# Nanobody substitutions against a GNAT family acetyltransferase

The target was a GNAT family acetyltransferase from Cyanophyceae.

Target sequence: MVTIRPFQTQDIPAIAQLFHDTVHTINAQDYSPAQLRAWAPDDLYFRDWETRCHACFTYIAEEDTQILGFAELSPAGHIGCFYCHKDHQRRGIGRQLYQALLAQADQLQLSTLTVEASITAKPFFAALGFRILQAQQVQRHQQTLTNYRMIKQLR

Starting nanobody, numbered sequentially: EVQLVESGGRLVRTGGSLRLSCAASGFTSSIEYMGWFRQAPGKEREVVAAIFWGRGVTWHADFVKGRFTISRDNAKNTVYLQMNSLKPEDTAVYYCAAIARTPGRLLKMYWGQGTQVTVSS

Backbone model:
């Protein structure tokens, strides 16, 4: 059974690996290899995961000690990372992570949620009731990637 | 009994400064987060600034960046909001909030009663 719990610092190695693996396998259907390398470099610690995950409300999806996904929510309601393990897609893990973010947003009495969704993630957030505000071009390491600013009104 | 007590809200002129404090007491488990929210008449409550308690990482909303600074005193479980260059648009009730773990590994949010800040033209 998959459970959702708050992030702990010991989760970082698994999060870093999960991010890289999911970007390079799942997002590959919509982005070139050069774009994927720009977004998720081979150095798993290109990003300070500890500072980042402690600067927002970070939730972990877990089953039998295996981390299957993670999601980040800022104090203002911006969804940062939102990734499910490459080998556990279509198990409802994304919906469970989203429900945890929604519960957190309700406690904070937020009126909106926002996300910058990849081409790959856009249908998932649309099905959750997010609407597109703007397609945008993001620059990373001499690559340009398309993603979408999306918003959902909660109240 | 868990309590968050705000103080320091007052009437000030445009361009003035104010410091709010929020003292937290009665928590039996660790605080994970403290923050400041505001609500102006007829508007939605919005987050102004926050501190994530473990590492002390701060966050500030874009509309106050450069003017407001959140800080803390760990020994007193107190957060402060230093408010500089105040504008009439900053007029609101300012609320302190905290999130702490409860038994069962749930996170619970607590709210203070609020302190009125009024910025005159």
């Amino acid at each position: 059974m998959v459970t959702i719990r708050p992030f702990q610092t010991q989760d970082i190695p698994a999060i870093a690996q999960l991010f890289h693996d999911t970007v390079h396998t799942i997002n590959a259907q919509d982005y070139s290899p050069a774009q994927l390398r720009a977004w998720a470099p081979d150095d798993l610690y290109f990003r300070d995961w500890e500072t980042r995950c402690h600067a927002c409300f970070t939730y972990i999806a877990e089953e039998d000690t295996q981390i299957l996904g993670f999601a980040e929510l800022s104090p203002a309601g911006h969804i940062g990372c939102f990734y499910c393990h490459k080998d556990h897609q279509r198990r409802g893990i994304g919906r469970q992570l989203y429900q945890a973010l929604l519960a957190q947003a309700d406690q904070l009495q937020l009126s909106t949620l926002t996300v910058e969704a990849s081409i790959t993630a856009k249908p998932f957030f649309a099905a959750l009731g997010f609407r597109i505000l703007q397609a945008q071009q993001v620059q990373r390491h001499q690559q340009t990637l398309t993603n979408y600013r999306m918003i959902k009104q909660l109240r | 009994e868990v309590q968050l007590v705000e103080s320091g809200g007052r009437l000030v002129r445009t361009g003035g400064s104010l410091r709010l404090s929020c003292a937290a007491s009665g928590f039996t488990s660790s605080i994970e987060y403290m923050g400041w929210f505001r609500q102006a008449p007829g508007k939605e409550r919005e987050v102004v600034a926050a501190i994530f308690w473990g590492r002390g990482v701060t966050w500030h909303a874009d509309f106050v960046k450069g003017r407001f600074t959140i800080s803390r005193d760990n020994a007193k479980n107190t957060v402060y909001l230093q408010m500089n260059s105040l504008k009439p648009e900053d007029t609101a009730v300012y609320y302190c909030a905290a999130i702490a773990r409860t038994p069962g590994r749930l996170l619970k949010m607590y709210w203070g009663q609020g302190t009125q800040v009024t910025v005159s033209s």

All structures and binding effects here were computed, and none was measured.

## CDR2 and its neighbours

Round 1 combined Phe52Leu and Trp59Pro in the nanobody's CDR2, and predicted affinity decreased sharply. Phe52 had rested against target His54, Ala55, Cys56, Phe57 and Pro75, and Trp59 against the target loop at Pro75 and Ala76. With both aromatic side chains gone, the variant could not be placed reliably.

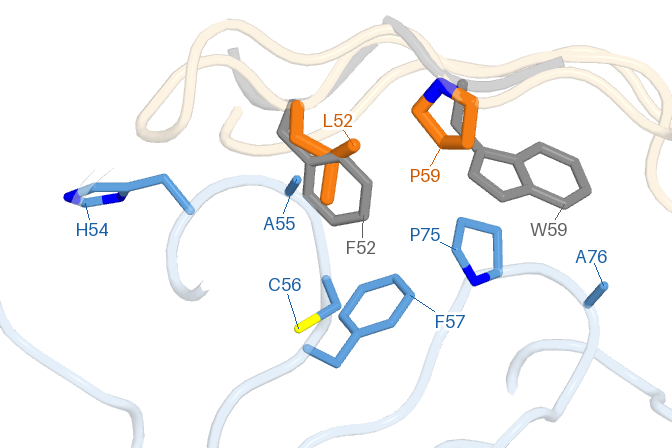
Phe52Leu and Trp59Pro overlaid on the earlier pose, with old side chains gray, new ones orange, and target residues including His54, Phe57 and Pro75 blue. Here and below, any dashes link polar atoms that lie close in one sampled model; some don't hold up in repeat predictions, and the text doesn't count them.

Round 2 paired Tyr33Phe in CDR1 with Phe52Asn, leaving predicted affinity about the same. Either ring at 33 lay against target Phe57. Asn52 touched only target His54 but hydrogen-bonded to its backbone, perhaps offsetting the lost packing. The starting design remained the baseline.

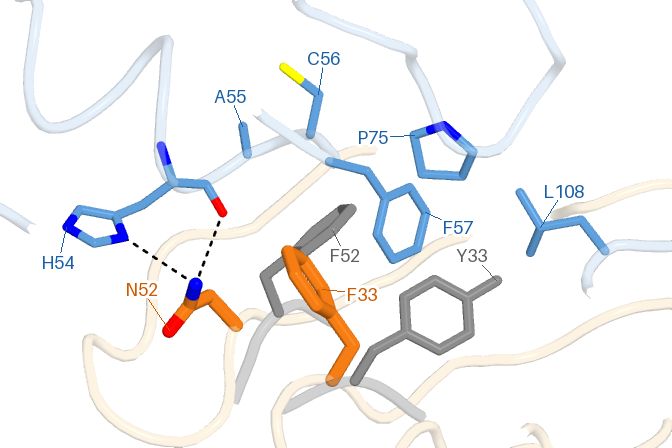
Tyr33Phe and Phe52Asn near target His54, Phe57 and Pro75.

In round 3, Phe52Asn with Val57Pro was predicted to weaken binding greatly. Val57 had touched target Ala55, and the variant had no dependable pose. Proline lacks a backbone NH and may have distorted CDR2, though its effect was not isolated.

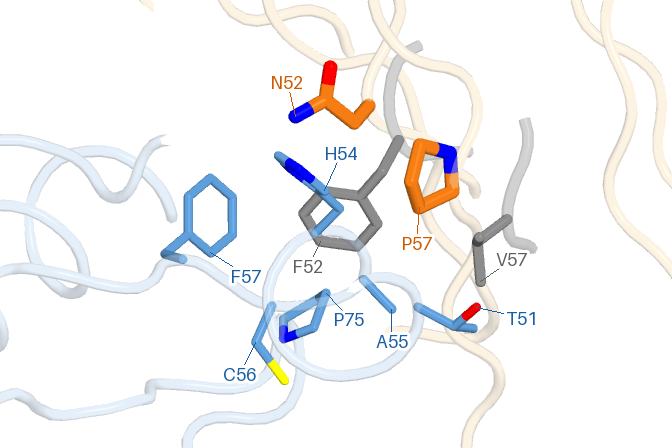
Phe52Asn and Val57Pro near target Thr51, His54 and Ala55.

Round 4 tried Phe52Asn alone, and predicted affinity was far lower. No convincing pose replaced the one built around the phenyl ring. Tyr33Phe had thus apparently compensated in round 2, although its contacts did not explain how.

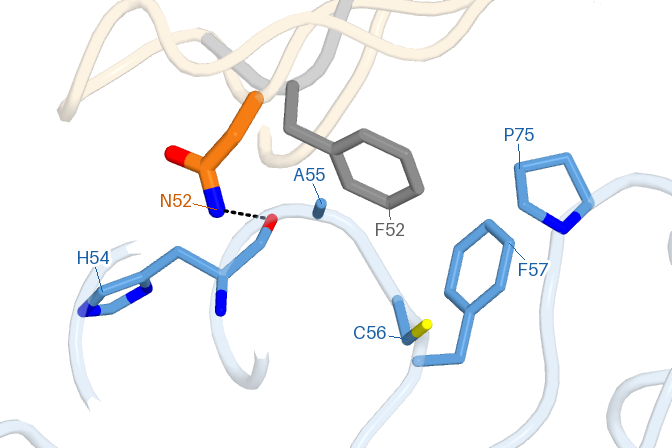
Phe52Asn beside target His54 through Phe57 and Pro75.

Ala50Tyr and Val57Met, in round 5, were predicted to destabilize the complex. The original small CDR2 residues had sat against target Pro75 and Ala55, respectively. Larger ones may not have fitted, but the pose was too uncertain to tell.

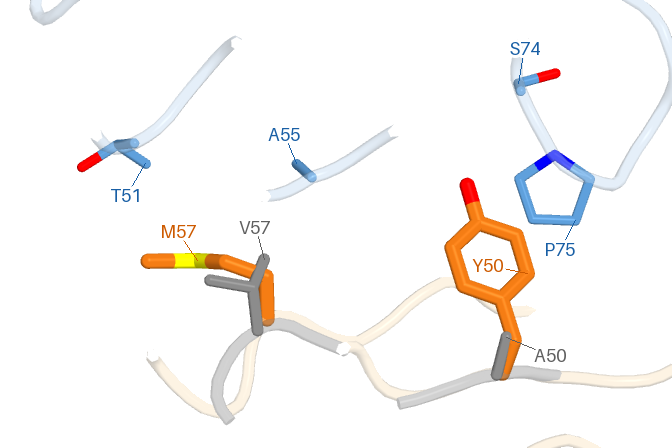
Ala50Tyr and Val57Met near target Ala55, Ser74 and Pro75.

Round 6 introduced only Trp59Met, which was expected to hurt binding badly. The variant found no secure placement, suggesting that a flexible chain could not replace the broad indole face against target Pro75 and Ala76.

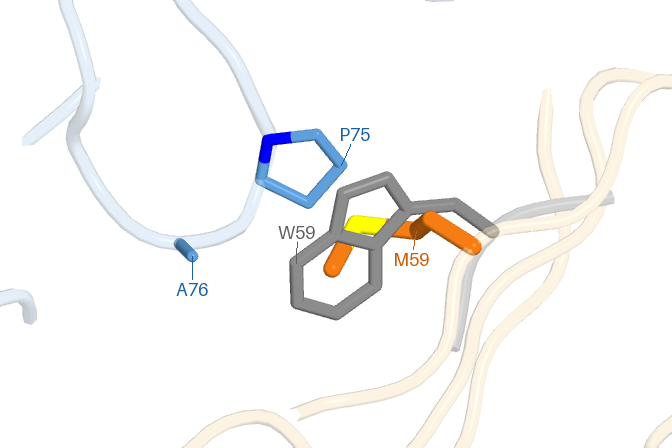
Trp59Met beside target Pro75 and Ala76.

Round 7 joined Phe52Leu to Ile99Met in CDR3, and predicted affinity decreased steeply. Both original residues had touched target Phe57. Their replacements were still hydrophobic yet gave no trustworthy pose, so shape probably mattered too.

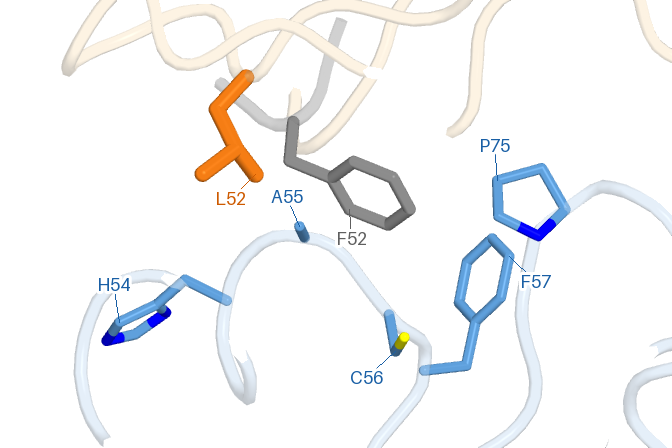
Phe52Leu near target His54, Phe57 and Pro75.

With Phe52Val in round 8, predicted affinity was much lower. The pose was again unresolved, and the short, branched valine presumably could not cover the target surface from His54 to Pro75 as the ring had. The baseline was still the starting design.

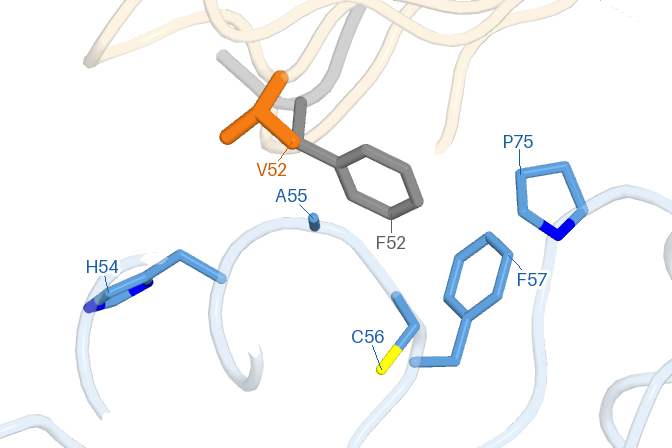
Phe52Val overlaid on the earlier pose, near target His54, Phe57 and Pro75.

## CDR3 and the target helix around Gln107

Round 9 made Met109Val in CDR3, which was predicted to strengthen binding greatly. Valine kept methionine's packing against target Gln107 and Leu108 and added a backbone hydrogen bond to Gln107. Binder Arg101 gained a hydrogen bond to the backbone of target Phe7, while framework Trp111 shifted its packing from target Gln109 to Leu108. The compact side chain may have let CDR3 settle closer to the helix. This became the baseline.

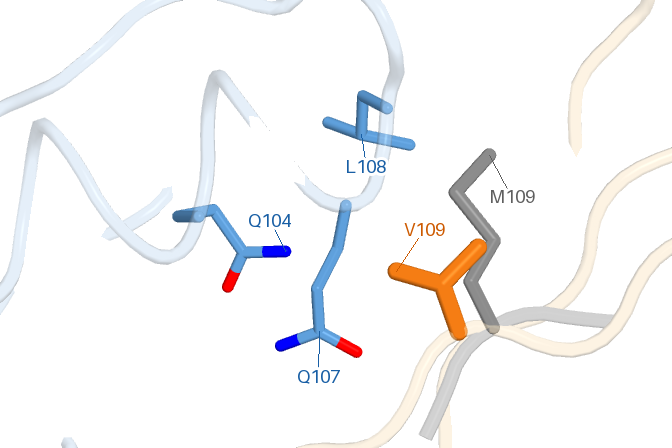
Met109Val beside target Gln104, Gln107 and Leu108.

## The CDR2 and CDR3 faces together

Round 10 combined Phe52Asn with Arg101Pro, with little change in predicted affinity. Asn52 hydrogen-bonded to the backbone and side chain of target His54, and binder Tyr33 to the backbone of target Cys56. Pro101 gave up arginine's contacts with target Pro6 and Phe7. Gains and losses may have cancelled, and the pair was not kept.

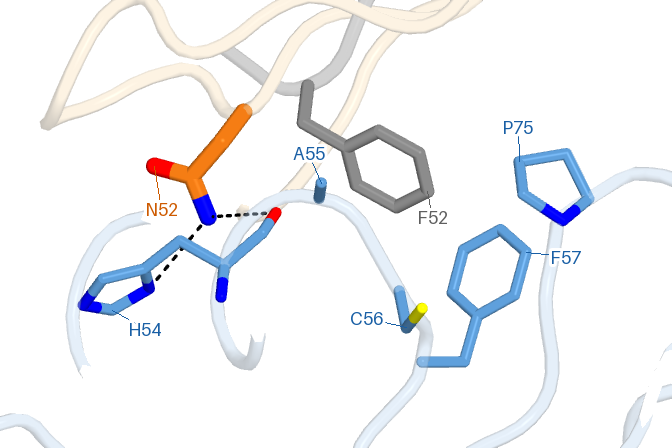
Phe52Asn near target His54, Cys56 and Phe57.

Predicted affinity decreased in round 11, with Phe52Thr and Trp59Ile. Thr52 touched only target His54, while Ile59 met target Ala55 and Pro75 but not Ala76. New hydrogen bonds from binder Tyr33 and Leu107 apparently could not repay the lost aromatic packing.

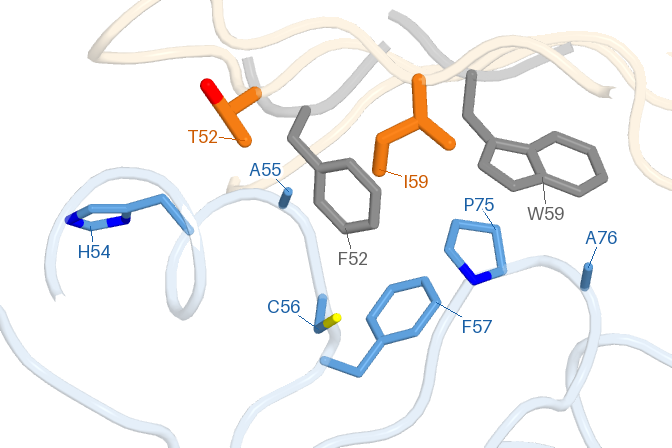
Phe52Thr and Trp59Ile near target His54, Ala55, Pro75 and Ala76.

Arg105Val in CDR3, tested in round 12, left predicted affinity essentially unchanged. It removed a positive charge near target Arg5, but valine made no lasting contact. Relieving that repulsion seemed insufficient by itself, and the baseline stood.

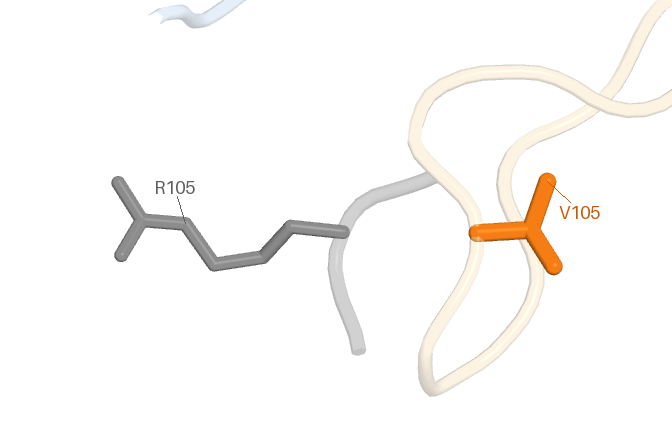
Arg105Val with the old binder overlaid on the new pose and no target residue close enough to draw.

Round 13 brought Trp59Ile and Val109Thr, which together were predicted to weaken binding. Ile59 retained target Pro75 but lost Ala76. Thr109 added hydrogen bonds to target Gln104 and Gln107 but no longer touched Leu108. Polar contacts seemed a poor exchange for nonpolar packing here, though either substitution could have been responsible.

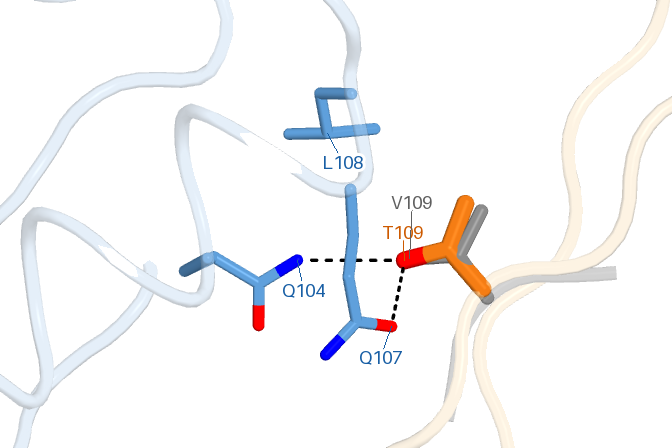
Val109Thr beside target Gln104, Gln107 and Leu108.

In round 14, Phe52Leu and Arg55Ser were expected to hurt considerably. Leu52 reached only target His54. In CDR2, Arg55 had formed a salt bridge with target Glu50 and leaned on His54, whereas the short serine made no persistent contact.

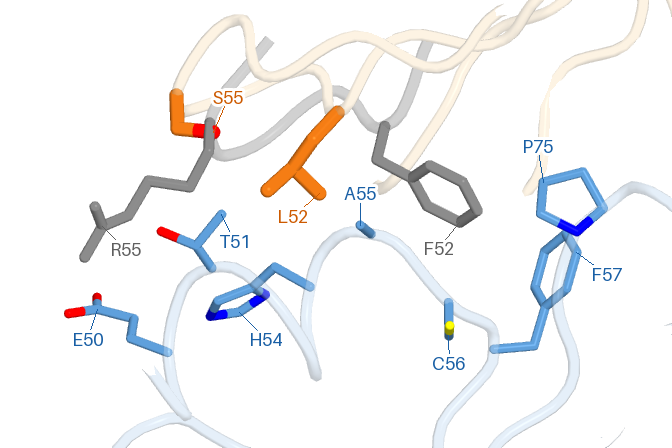
Phe52Leu and Arg55Ser near target Glu50, His54 and Phe57.

Round 15 tried Phe52Glu with Arg55Phe, and predicted affinity was far lower. The pose shifted, and Glu52 touched only target His54. Phe55 still lay against target Glu50 and His54 but could not form the salt bridge. Removing a positive charge and adding a negative one probably suited the Glu50 region poorly.

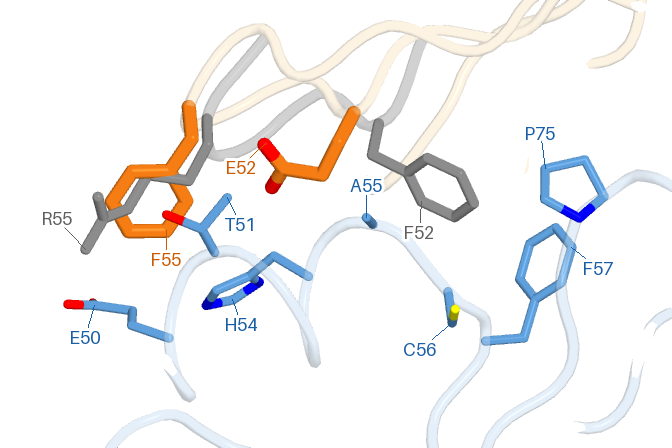
Phe52Glu and Arg55Phe near target Glu50, His54 and Pro75.

Round 16 paired Phe52Asn with Arg105Pro, and predicted affinity increased. Asn52 again exchanged broad packing for hydrogen bonds to target His54, and binder Tyr33 bonded to the backbone of target Cys56. Pro105 removed the charge near target Arg5 and only grazed the surface, while binder Leu107 gained a backbone hydrogen bond to target Tyr59. Proline may have stiffened CDR3 usefully, but it was never tested alone. Both substitutions entered the baseline.

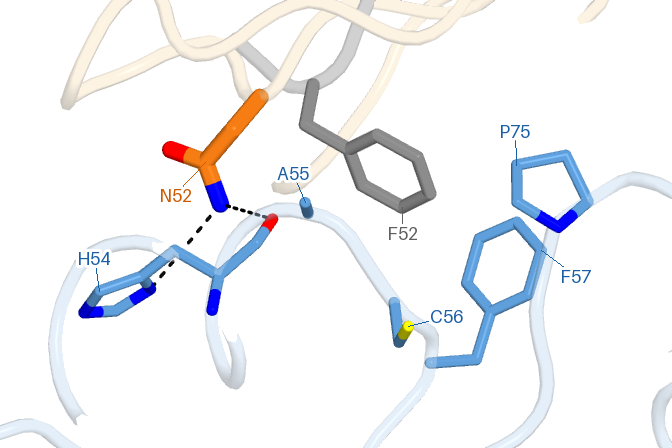
Phe52Asn beside target His54, Ala55 and Cys56.

In round 17, Asn52Ser and Leu106Val were predicted to stabilize the complex further. Ser52 lost asparagine's hydrogen bonds and merely brushed target His54. In CDR3, Val106 kept leucine's contacts with target Tyr59 and Ala100 and added Ala103 and Gln104. A backbone hydrogen bond from binder Leu107 moved from target Gln107 to Gln104, and binder Trp111 also lost its bond to Gln107. A closer fit along the helix may have outweighed these losses, and both substitutions were kept.

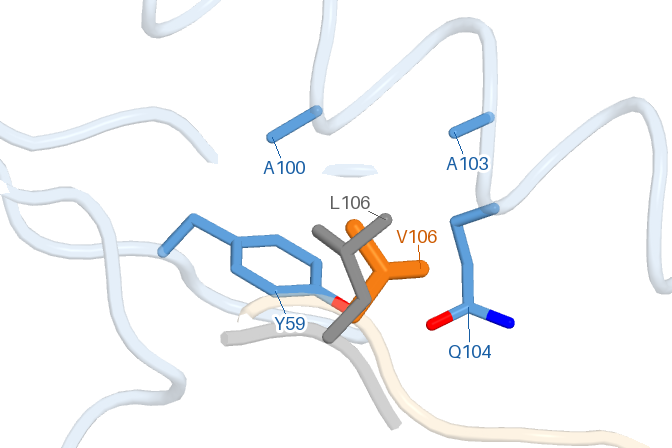
Leu106Val beside target Tyr59, Ala100, Ala103 and Gln104.

## The whole interface

The best design came from round 17 and carried Phe52Ser, Arg105Pro, Leu106Val and Met109Val. Its predicted affinity was far higher than the starting design's, and its interface was modelled with confidence.

Final sequence: EVQLVESGGRLVRTGGSLRLSCAASGFTSSIEYMGWFRQAPGKEREVVAAISWGRGVTWHADFVKGRFTISRDNAKNTVYLQMNSLKPEDTAVYYCAAIARTPGPVLKVYWGQGTQVTVSS

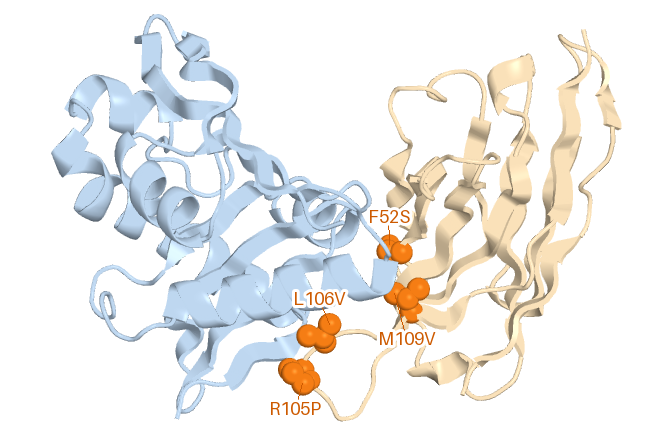
The final complex, with the target pale blue, the binder pale orange and side chains that differ from the start as orange spheres.

Along the target helix from Ala100 to Leu108, the predictions favored compact hydrophobic side chains, most clearly valine at binder position 109 and probably also at 106. Backbone hydrogen bonds from binder Leu107 and Val109 secured this stretch, with framework Phe37 and Trp111 against target Leu108.

On the other face, they favored a broad aromatic at binder position 59 over target Pro75 and Ala76. The best design also retained Arg55 opposite target Glu50, small nonpolar residues at binder positions 50 and 57, and Tyr33 and Ile99 against target Phe57. Binder position 52 depended on context: replacing phenylalanine alone was costly at the start, yet asparagine or serine served alongside certain other substitutions.

The predictions argued against shrinking Trp59 and, less directly because the substitutions came in pairs, against removing Arg55, enlarging Ala50 and Val57, putting proline in CDR2 or making position 109 polar.